# Substitutions in a minibinder against a STAS/SEC14 domain-containing protein

The target was a STAS/SEC14 domain-containing protein from Maritimibacter.

Target sequence: MSYSIRIHPDRRIAVFHFSGVLNPQVGKQAFLDYIRMPDFDPHFAMLTDARQLNGVEASFPEIVSGVMKVMRNLRQFDQPVRSVILVNSEKPFVVARLLDQVLERASKIRIHIAREEHEALALVGCSDTDFARLANAA

Starting minibinder: DDDDEEKELITLFVDLILLAIDITLAIFILNANDDNMSSEEKKKKAKEAAKETIKNIKELIKIFIEFYKEWKKEQ

Computed backbone of the complex, before any changes:
Amino acid sequence: MSYSIRIHPDRRIAVFHFSGVLNPQVGKQAFLDYIRMPDFDPHFAMLTDARQLNGVEASFPEIVSGVMKVMRNLRQFDQPVRSVILVNSEKPFVVARLLDQVLERASKIRIHIAREEHEALALVGCSDTDFARLANAA
Amino acid sequence: DDDDEEKELITLFVDLILLAIDITLAIFILNANDDNMSSEEKKKKAKEAAKETIKNIKELIKIFIEFYKEWKKEQ
Repeated sequence: MSYSIRIHPDRRIAVFHFSGVLNPQVGKQAFLDYIRMPDFDPHFAMLTDARQLNGVEASFPEIVSGVMKVMRNLRQFDQPVRSVILVNSEKPFVVARLLDQVLERASKIRIHIAREEHEALALVGCSDTDFARLANAA
Repeated sequence: DDDDEEKELITLFVDLILLAIDITLAIFILNANDDNMSSEEKKKKAKEAAKETIKNIKELIKIFIEFYKEWKKEQ
């Protein structure tokens, strides 16, 4: 399991990367880490690169459990906010769709799923750059 | 207030149960429309989906009960 989070205040986005095997506990921890970062702003769009995942171990009830465990924190998002998840395979896509359905009912986070870098960048308003700069720019 | 928050929790739980059922219905419709599936395969897939949905609903009920107990302690 590994993940990283980079906030870009100048672009008003947060970028997540996941690799290895994702489960709801890892997803929950990444979310908690994000909202505790000094630069956290609940109005920033979120962009998740899930293309490096080797597997996803998450059932529908496990996704619900994870979301419910952070429901208090989800209230910090007091206006609709876009969360774009970039996938290149079926299992992460299906899990992202389930998460979308659960979060739609539990929060103001609105998930969009993209299969191409340019699509994901457009959805977060960053068409003027490339993915490598957001992922690696320090 | 507390009464409004409790209503929101119950509404969320009901919505998530309904979502589990909606997912099952979508599977039934996709399988029913699959021209490459025999009638027997469709019945088998429907049975499997129903069993999985019952299992998921049981797990959701357990999750809600534990969450509700914890929420009540904090009130």

All structures and outcomes were predicted by computer, and none was measured experimentally.

## Trial 1: Asn56Asp

In the starting design, which served as the first template, Asn56 of the binder's second helix lay against target Pro61. Replacing it with aspartate was predicted to leave binding about the same. Asp56 kept the proline contact, which suggested that the position tolerated a negative charge, but the substitution was not adopted.

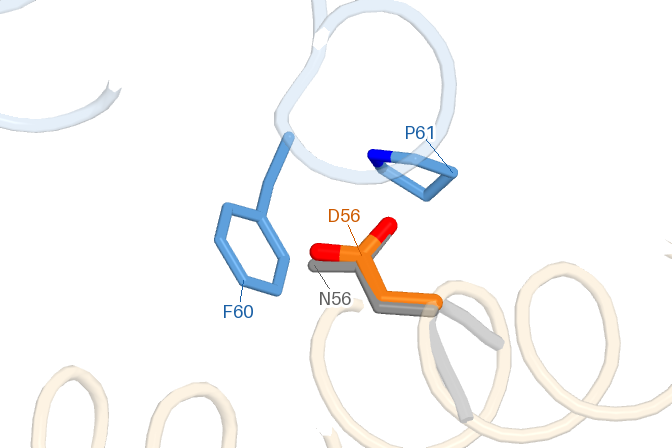
Binder Asn56Asp beside target Phe60 and Pro61, with the old side chain in gray, the new one in orange and target residues in blue. Here and below, any dashes link polar atoms that lie close in one sampled model; the text follows the consensus of the predictions, so the two can differ.

## Trial 2: Leu19Phe

Leu19, on the binder's first helix, touched target Phe60, Gln101 and Arg105. Phenylalanine in its place was predicted to weaken binding and was not kept. The ring retained those partners and reached target Leu98, but binder Ile23 lost its contact with target Phe60. The bulkier side chain may have disturbed the packing one helical turn away.

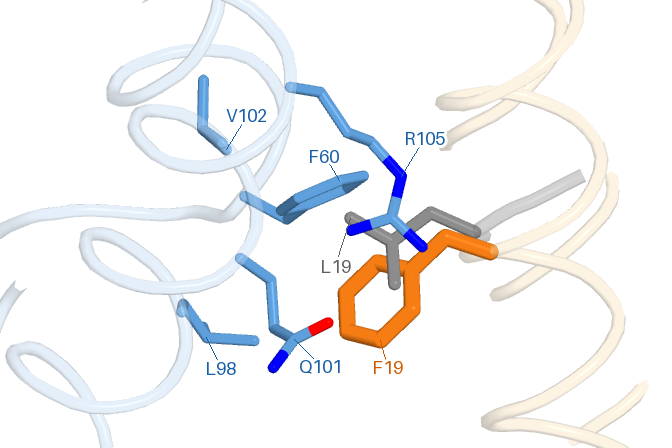
Binder Leu19Phe among target Phe60, Leu98, Gln101, Val102 and Arg105.

## Trial 3: Glu5Asp+Glu8Arg+Leu60Ser

Binder Glu5 formed a salt bridge with target Arg75, binder Glu8 had no consistent partner, and binder Leu60 nestled against target Phe60, Pro61 and Val64. Together the substitutions were predicted to weaken binding greatly, so the template stood. The variant could not be placed reliably on the target. Exchanging a nonpolar leucine for a small, polar serine was a plausible cause, although its effect could not be separated from the other two.

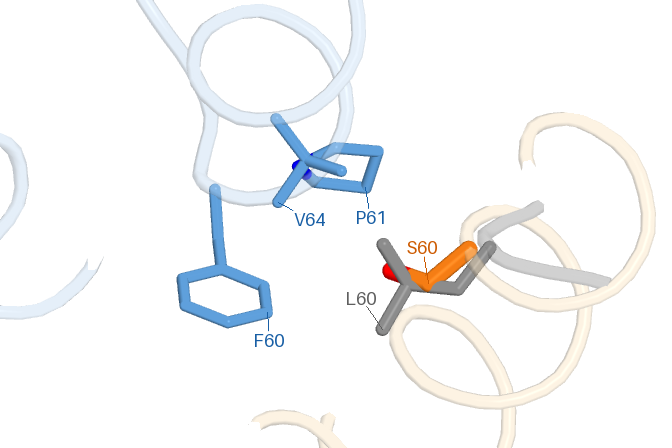
Binder Leu60Ser with target Phe60, Pro61 and Val64.

## Trial 4: Ile63Leu

Binder Ile63, on the second helix, spanned target Pro61 and Ser65. Its isomer leucine was predicted to diminish binding, and isoleucine stayed. Leu63 still met target Ser65 but no longer touched the proline. Because the two side chains share size and nonpolar character, the position of the branch probably mattered for the fit.

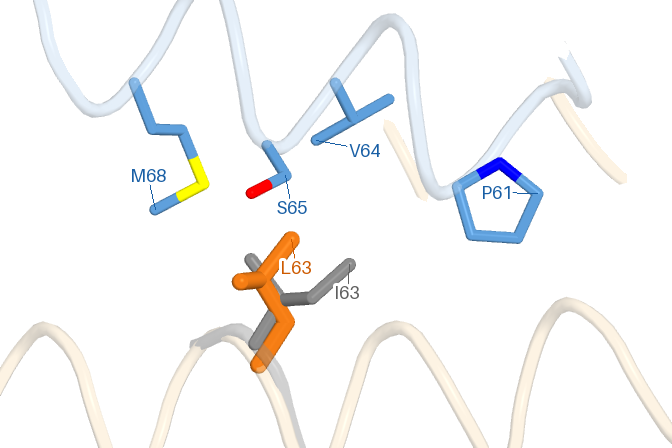
Binder Ile63Leu near target Pro61, Val64, Ser65 and Met68.

## Trial 5: Leu16Tyr

Leu16, on the binder's first helix, rested on target Val64 and Val102. Tyrosine here was predicted to strengthen binding, and the variant became the template.

Tyr16 kept both valine contacts, reached target Arg105 and formed a hydrogen bond to the backbone of target Val102. Elsewhere, binder Glu5 and Glu8 gained salt bridges with target Arg72 and Arg75, respectively, while binder Leu12 parted from target Met71. Tyrosine likely suited the site because its ring preserved nonpolar packing while its hydroxyl could make a bond that a leucine side chain cannot.

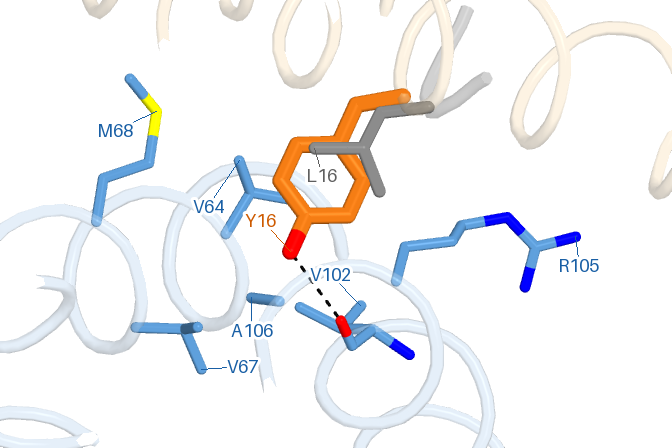
Binder Leu16Tyr among target Val64, Val67, Met68, Val102, Arg105 and Ala106.

## Trial 6: Glu5Tyr+Asp15Tyr+Ala20Tyr

On the template's first helix, Glu5 paired with target Arg72 and Arg75, Asp15 touched target Arg105, and Ala20 touched target Phe60. Converting all three to tyrosine was predicted to diminish binding sharply, and the set was discarded. Binder Tyr5 lay against target Met71 and Arg72 without the salt bridges, and the other new tyrosines kept the existing partners. Among other shifts, binder Tyr16 lost target Arg105. Lost charge pairing and added bulk may both have contributed.

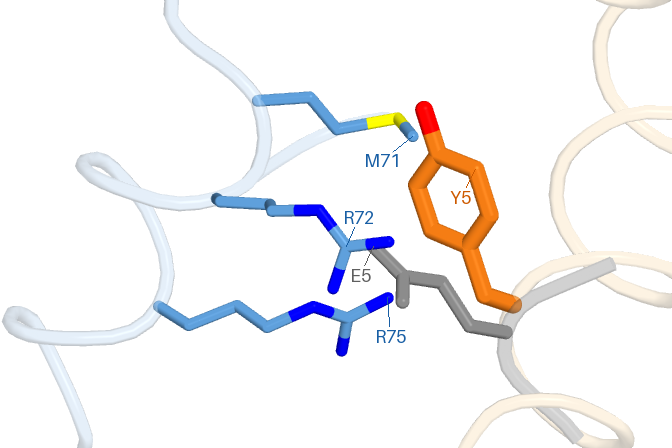
Binder Glu5Tyr beside target Met71, Arg72 and Arg75.

## Trial 7: Asn56Asp

Aspartate was tried again at binder Asn56, which now touched target Phe60 as well as Pro61. Predicted binding hardly moved, and the template was retained. Asp56 contacted only the proline, implying that the phenylalanine contact from this position counted for little.

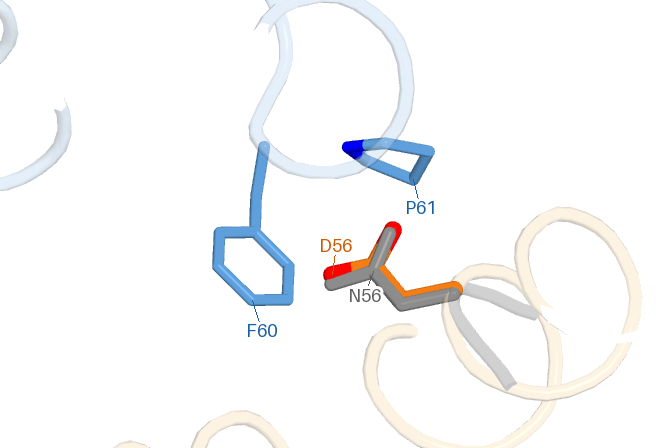
Binder Asn56Asp next to target Phe60 and Pro61.

## Trial 8: Phe67Tyr

Binder Phe67, on the second helix, leaned on target Met68 and Met71. Tyrosine made no appreciable difference to predicted binding, leaving the template as it was. Tyr67 held both methionines, while binder Leu12 took over from binder Leu9 against target Met71. The shared aromatic ring probably did the packing with or without a hydroxyl.

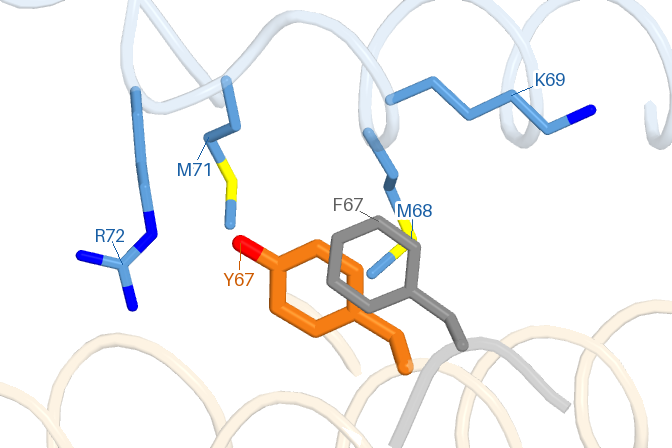
Binder Phe67Tyr with target Met68, Lys69, Met71 and Arg72.

## Trial 9: Ile27Val

Ile27, on the binder's first helix, had no lasting contact with the target. Shortening it to valine left predicted binding essentially unchanged, and isoleucine was retained. Val27 also made no regular contact, which probably explained why the missing methyl group mattered so little.

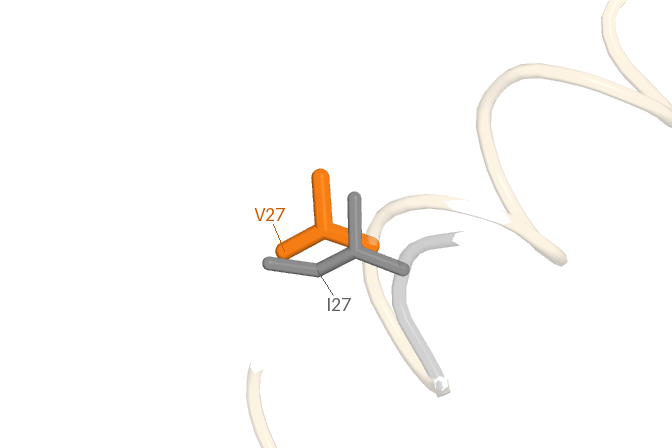
Binder Ile27Val, with no target residue near enough to be drawn.

## Trial 10: Glu5Ala+Leu12Phe+Phe67Leu

In the template, Glu5 paired with target Arg72 and Arg75, Leu12 met target Arg105 and Ala106, and Phe67 met target Met68 and Met71. This combination was predicted to weaken binding and was dropped. Ala5 had no stable partner, Phe12 touched target Met68, Met71 and Ala106, and Leu67 kept only target Met68. Binder Glu74 also lost its salt bridge to target Arg72. The rearranged packing apparently failed to offset the lost charge pairs, though no substitution was isolated.

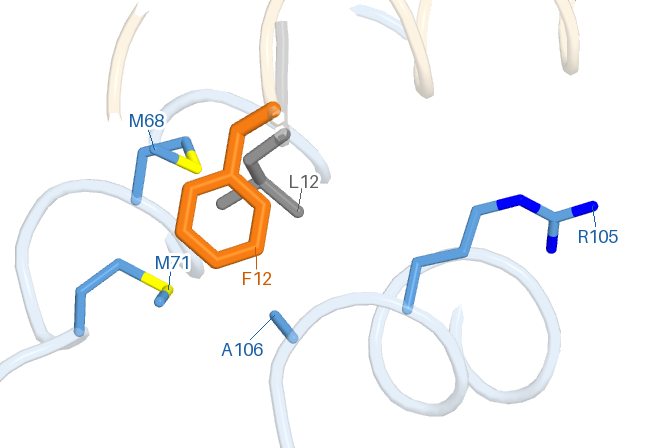
Binder Leu12Phe among target Met68, Met71, Arg105 and Ala106.

## Trial 11: Leu19Lys+Ala20Leu+Ile63Met

Binder Leu19 and Ala20 shared target Phe60, with Leu19 also reaching target Gln101 and Arg105, while binder Ile63 covered target Pro61 and Ser65. The three substitutions were predicted to diminish binding and were not carried forward. Lys19 lost target Arg105, Leu20 stayed on target Phe60, and Met63 lay on target Val64, Ser65 and Met68, away from the proline. Placing lysine near an arginine may have been unfavorable, and the loss of the proline contact echoed Ile63Leu.

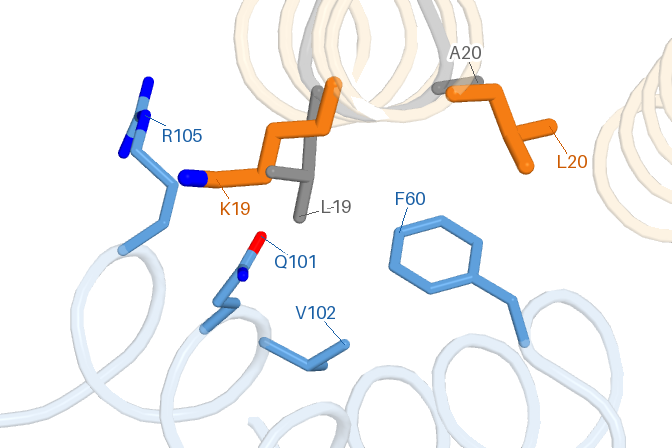
Binder Leu19Lys+Ala20Leu with target Phe60, Gln101, Val102 and Arg105.

## Trial 12: Asp15Lys+Asp34Lys+Asn56Asp

Binder Asp15 touched target Arg105, Asp34 in the binder's loop had no regular partner, and binder Asn56 adjoined target Phe60 and Pro61. The variant was predicted to bind about as well as the template, which remained in place. Lys15 and Asp56 kept those contacts and Lys34 gained none, although binder Leu60 lost target Phe60. Charge at these positions seemed to matter little, unless opposing effects cancelled.

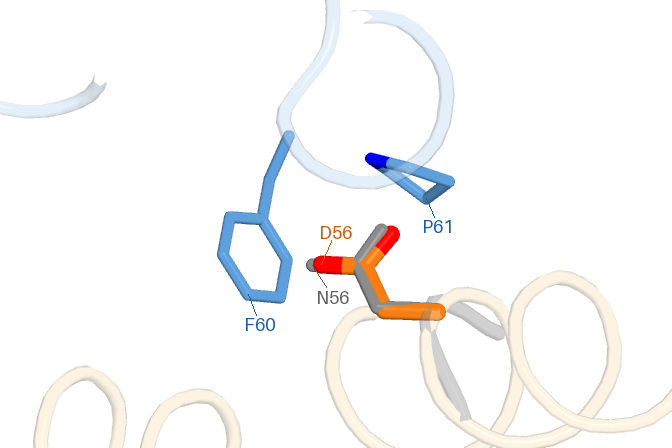
Binder Asn56Asp alongside target Phe60 and Pro61.

## Trial 13: Leu12Trp+Ile63Gln+Phe67Val

The template's Leu12 contacted target Arg105 and Ala106, its Ile63 target Pro61 and Ser65, and its Phe67 target Met68 and Met71. Replacing them was predicted to weaken binding severely, and none of the changes was kept. Trp12 touched target Met71 and Ala106 and hydrogen bonded to the backbone of target Arg105. Gln63 lost the proline, and Val67 met target Met68 and Lys69 but not Met71. The new hydrogen bond seemingly could not compensate for poorer packing along the second helix.

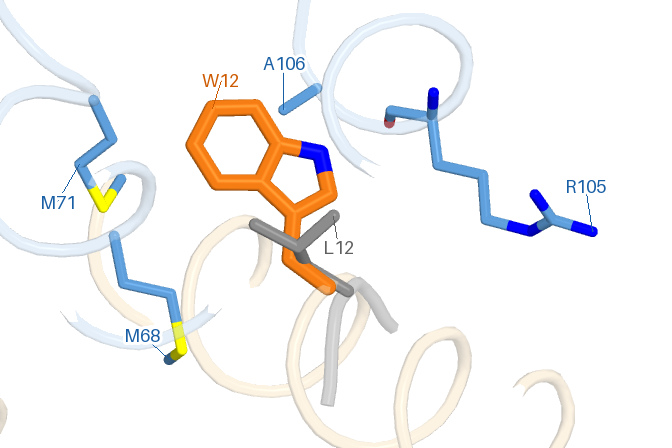
Binder Leu12Trp near target Met68, Met71, Arg105 and Ala106.

## Trial 14: Leu19Gln+Leu60Asp+Phe67Ile

Binder Leu19 and Leu60 converged on target Phe60 from different helices, and binder Phe67 sat against target Met68 and Met71. These substitutions were predicted to diminish binding drastically, so the template was unchanged. No dependable bound arrangement emerged. As in trial 3, binder position 60 had become polar, consistent with a need for a nonpolar side chain there, although neither trial tested it alone.

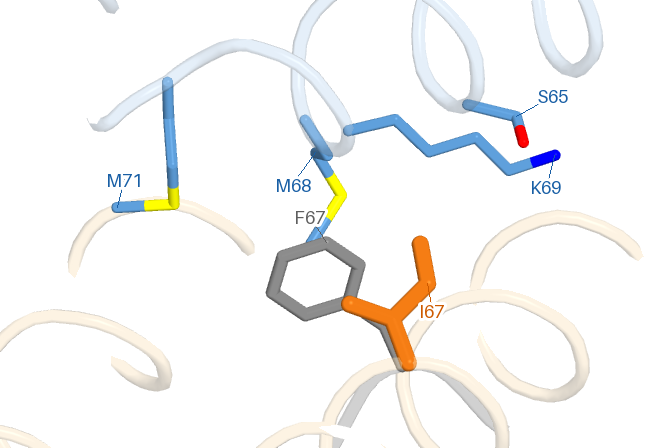
Binder Phe67Ile, with the variant overlaid on the template's pose, beside target Ser65, Met68, Lys69 and Met71.

## Trial 15: Leu12Met+Tyr16Ala+Phe67Tyr

Binder Tyr16 engaged target Val64, Val102 and Arg105, binder Leu12 touched target Arg105 and Ala106, and binder Phe67 touched target Met68 and Met71. The set was predicted to weaken binding greatly and was rejected. The binder's placement was too uncertain for contacts to be assigned. Since Phe67Tyr alone had been neutral, removal of the Tyr16 ring and its hydrogen bond was the likeliest cause, though Leu12Met may have contributed.

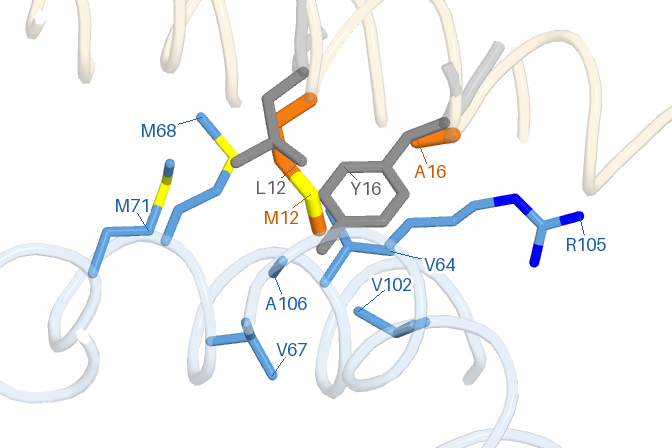
Binder Leu12Met+Tyr16Ala with target Val64, Met68, Met71, Val102, Arg105 and Ala106.

## Trial 16: Leu12Asp+Leu19Asp+Trp71Lys

Binder Leu12 and Leu19 both touched target Arg105, the former also meeting target Ala106 and the latter target Phe60 and Gln101. Binder Trp71 only grazed target Arg72. Making all three charged was predicted to diminish binding steeply, and the template stood.

Asp12 and Lys71 had no stable partners, while Asp19 kept target Phe60 and formed a salt bridge with target Arg105. Binder Glu5 and Glu8 lost their respective bridges to target Arg72 and Arg75. The new charge pair was probably a poor exchange for leucine packing, since aspartate is costly to remove from water.

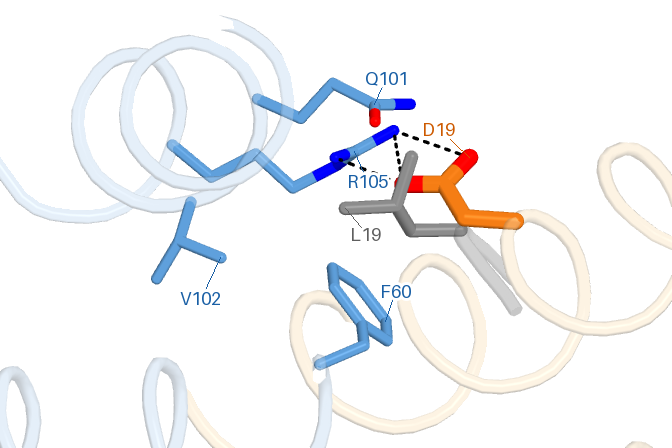
Binder Leu19Asp among target Phe60, Gln101, Val102 and Arg105.

## Trial 17: Ala49Ile+Glu59Gln+Phe67Tyr

On the binder's second helix, Ala49 had no consistent target contact, Glu59 touched target Pro61, and Phe67 touched target Met68 and Met71. Jointly, the substitutions were predicted to boost binding, and the variant became the template.

Ile49 still lacked a partner, and Gln59 and Tyr67 kept the earlier ones. Binder Leu12, Ile23 and Phe64 gained contacts with target Met71, Leu98 and Met68, respectively, while binder Glu8 lost target Arg75 and binder Leu9 lost target Met71. Contacts at the substituted positions did not explain the gain, which may have reflected subtle repacking. Phe67Tyr alone had been neutral, pointing to the other substitutions or to the combination.

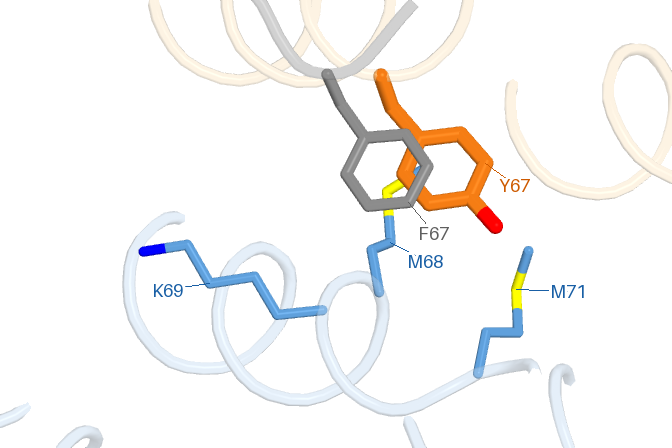
Binder Phe67Tyr beside target Met68, Lys69 and Met71.

## The resulting design and what the predictions favored

The best design carried Leu16Tyr+Ala49Ile+Glu59Gln+Phe67Tyr. Its interface was modelled with confidence, and it was predicted to bind more strongly than the starting design.

Final sequence: DDDDEEKELITLFVDYILLAIDITLAIFILNANDDNMSSEEKKKKAKEIAKETIKNIKQLIKIFIEYYKEWKKEQ

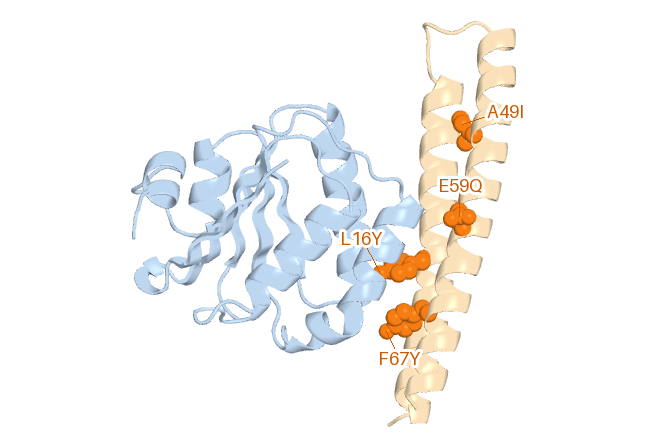
The whole final complex, with the target in pale blue, the binder in pale orange and side chains that differ from the start as orange spheres.

The predictions favored a mostly nonpolar face spread over two helices. The clearest preference was for tyrosine at binder position 16, packed against target Val64, Val102 and Arg105 and hydrogen bonded to the Val102 backbone. Around target Phe60 and Pro61, they favored aliphatic binder residues: leucine at 19, isoleucine at 63 and, on evidence from combined substitutions only, leucine at 60. Near target Met68 and Met71, binder Leu12 and either phenylalanine or tyrosine at 67 appeared suitable, while binder Glu5 and Glu74 supplied acidic partners for target Arg75 and Arg72.

Binder positions 15, 27, 34 and 56 tolerated at least some change. The predictions disfavored phenylalanine at 19 and leucine at 63, along with combinations that put polar or charged residues at 12, 19, 60 or 63, removed the ring at 16 or 67, or replaced Glu5. An added hydrogen bond or salt bridge did not rescue predicted binding when nonpolar packing was given up alongside it.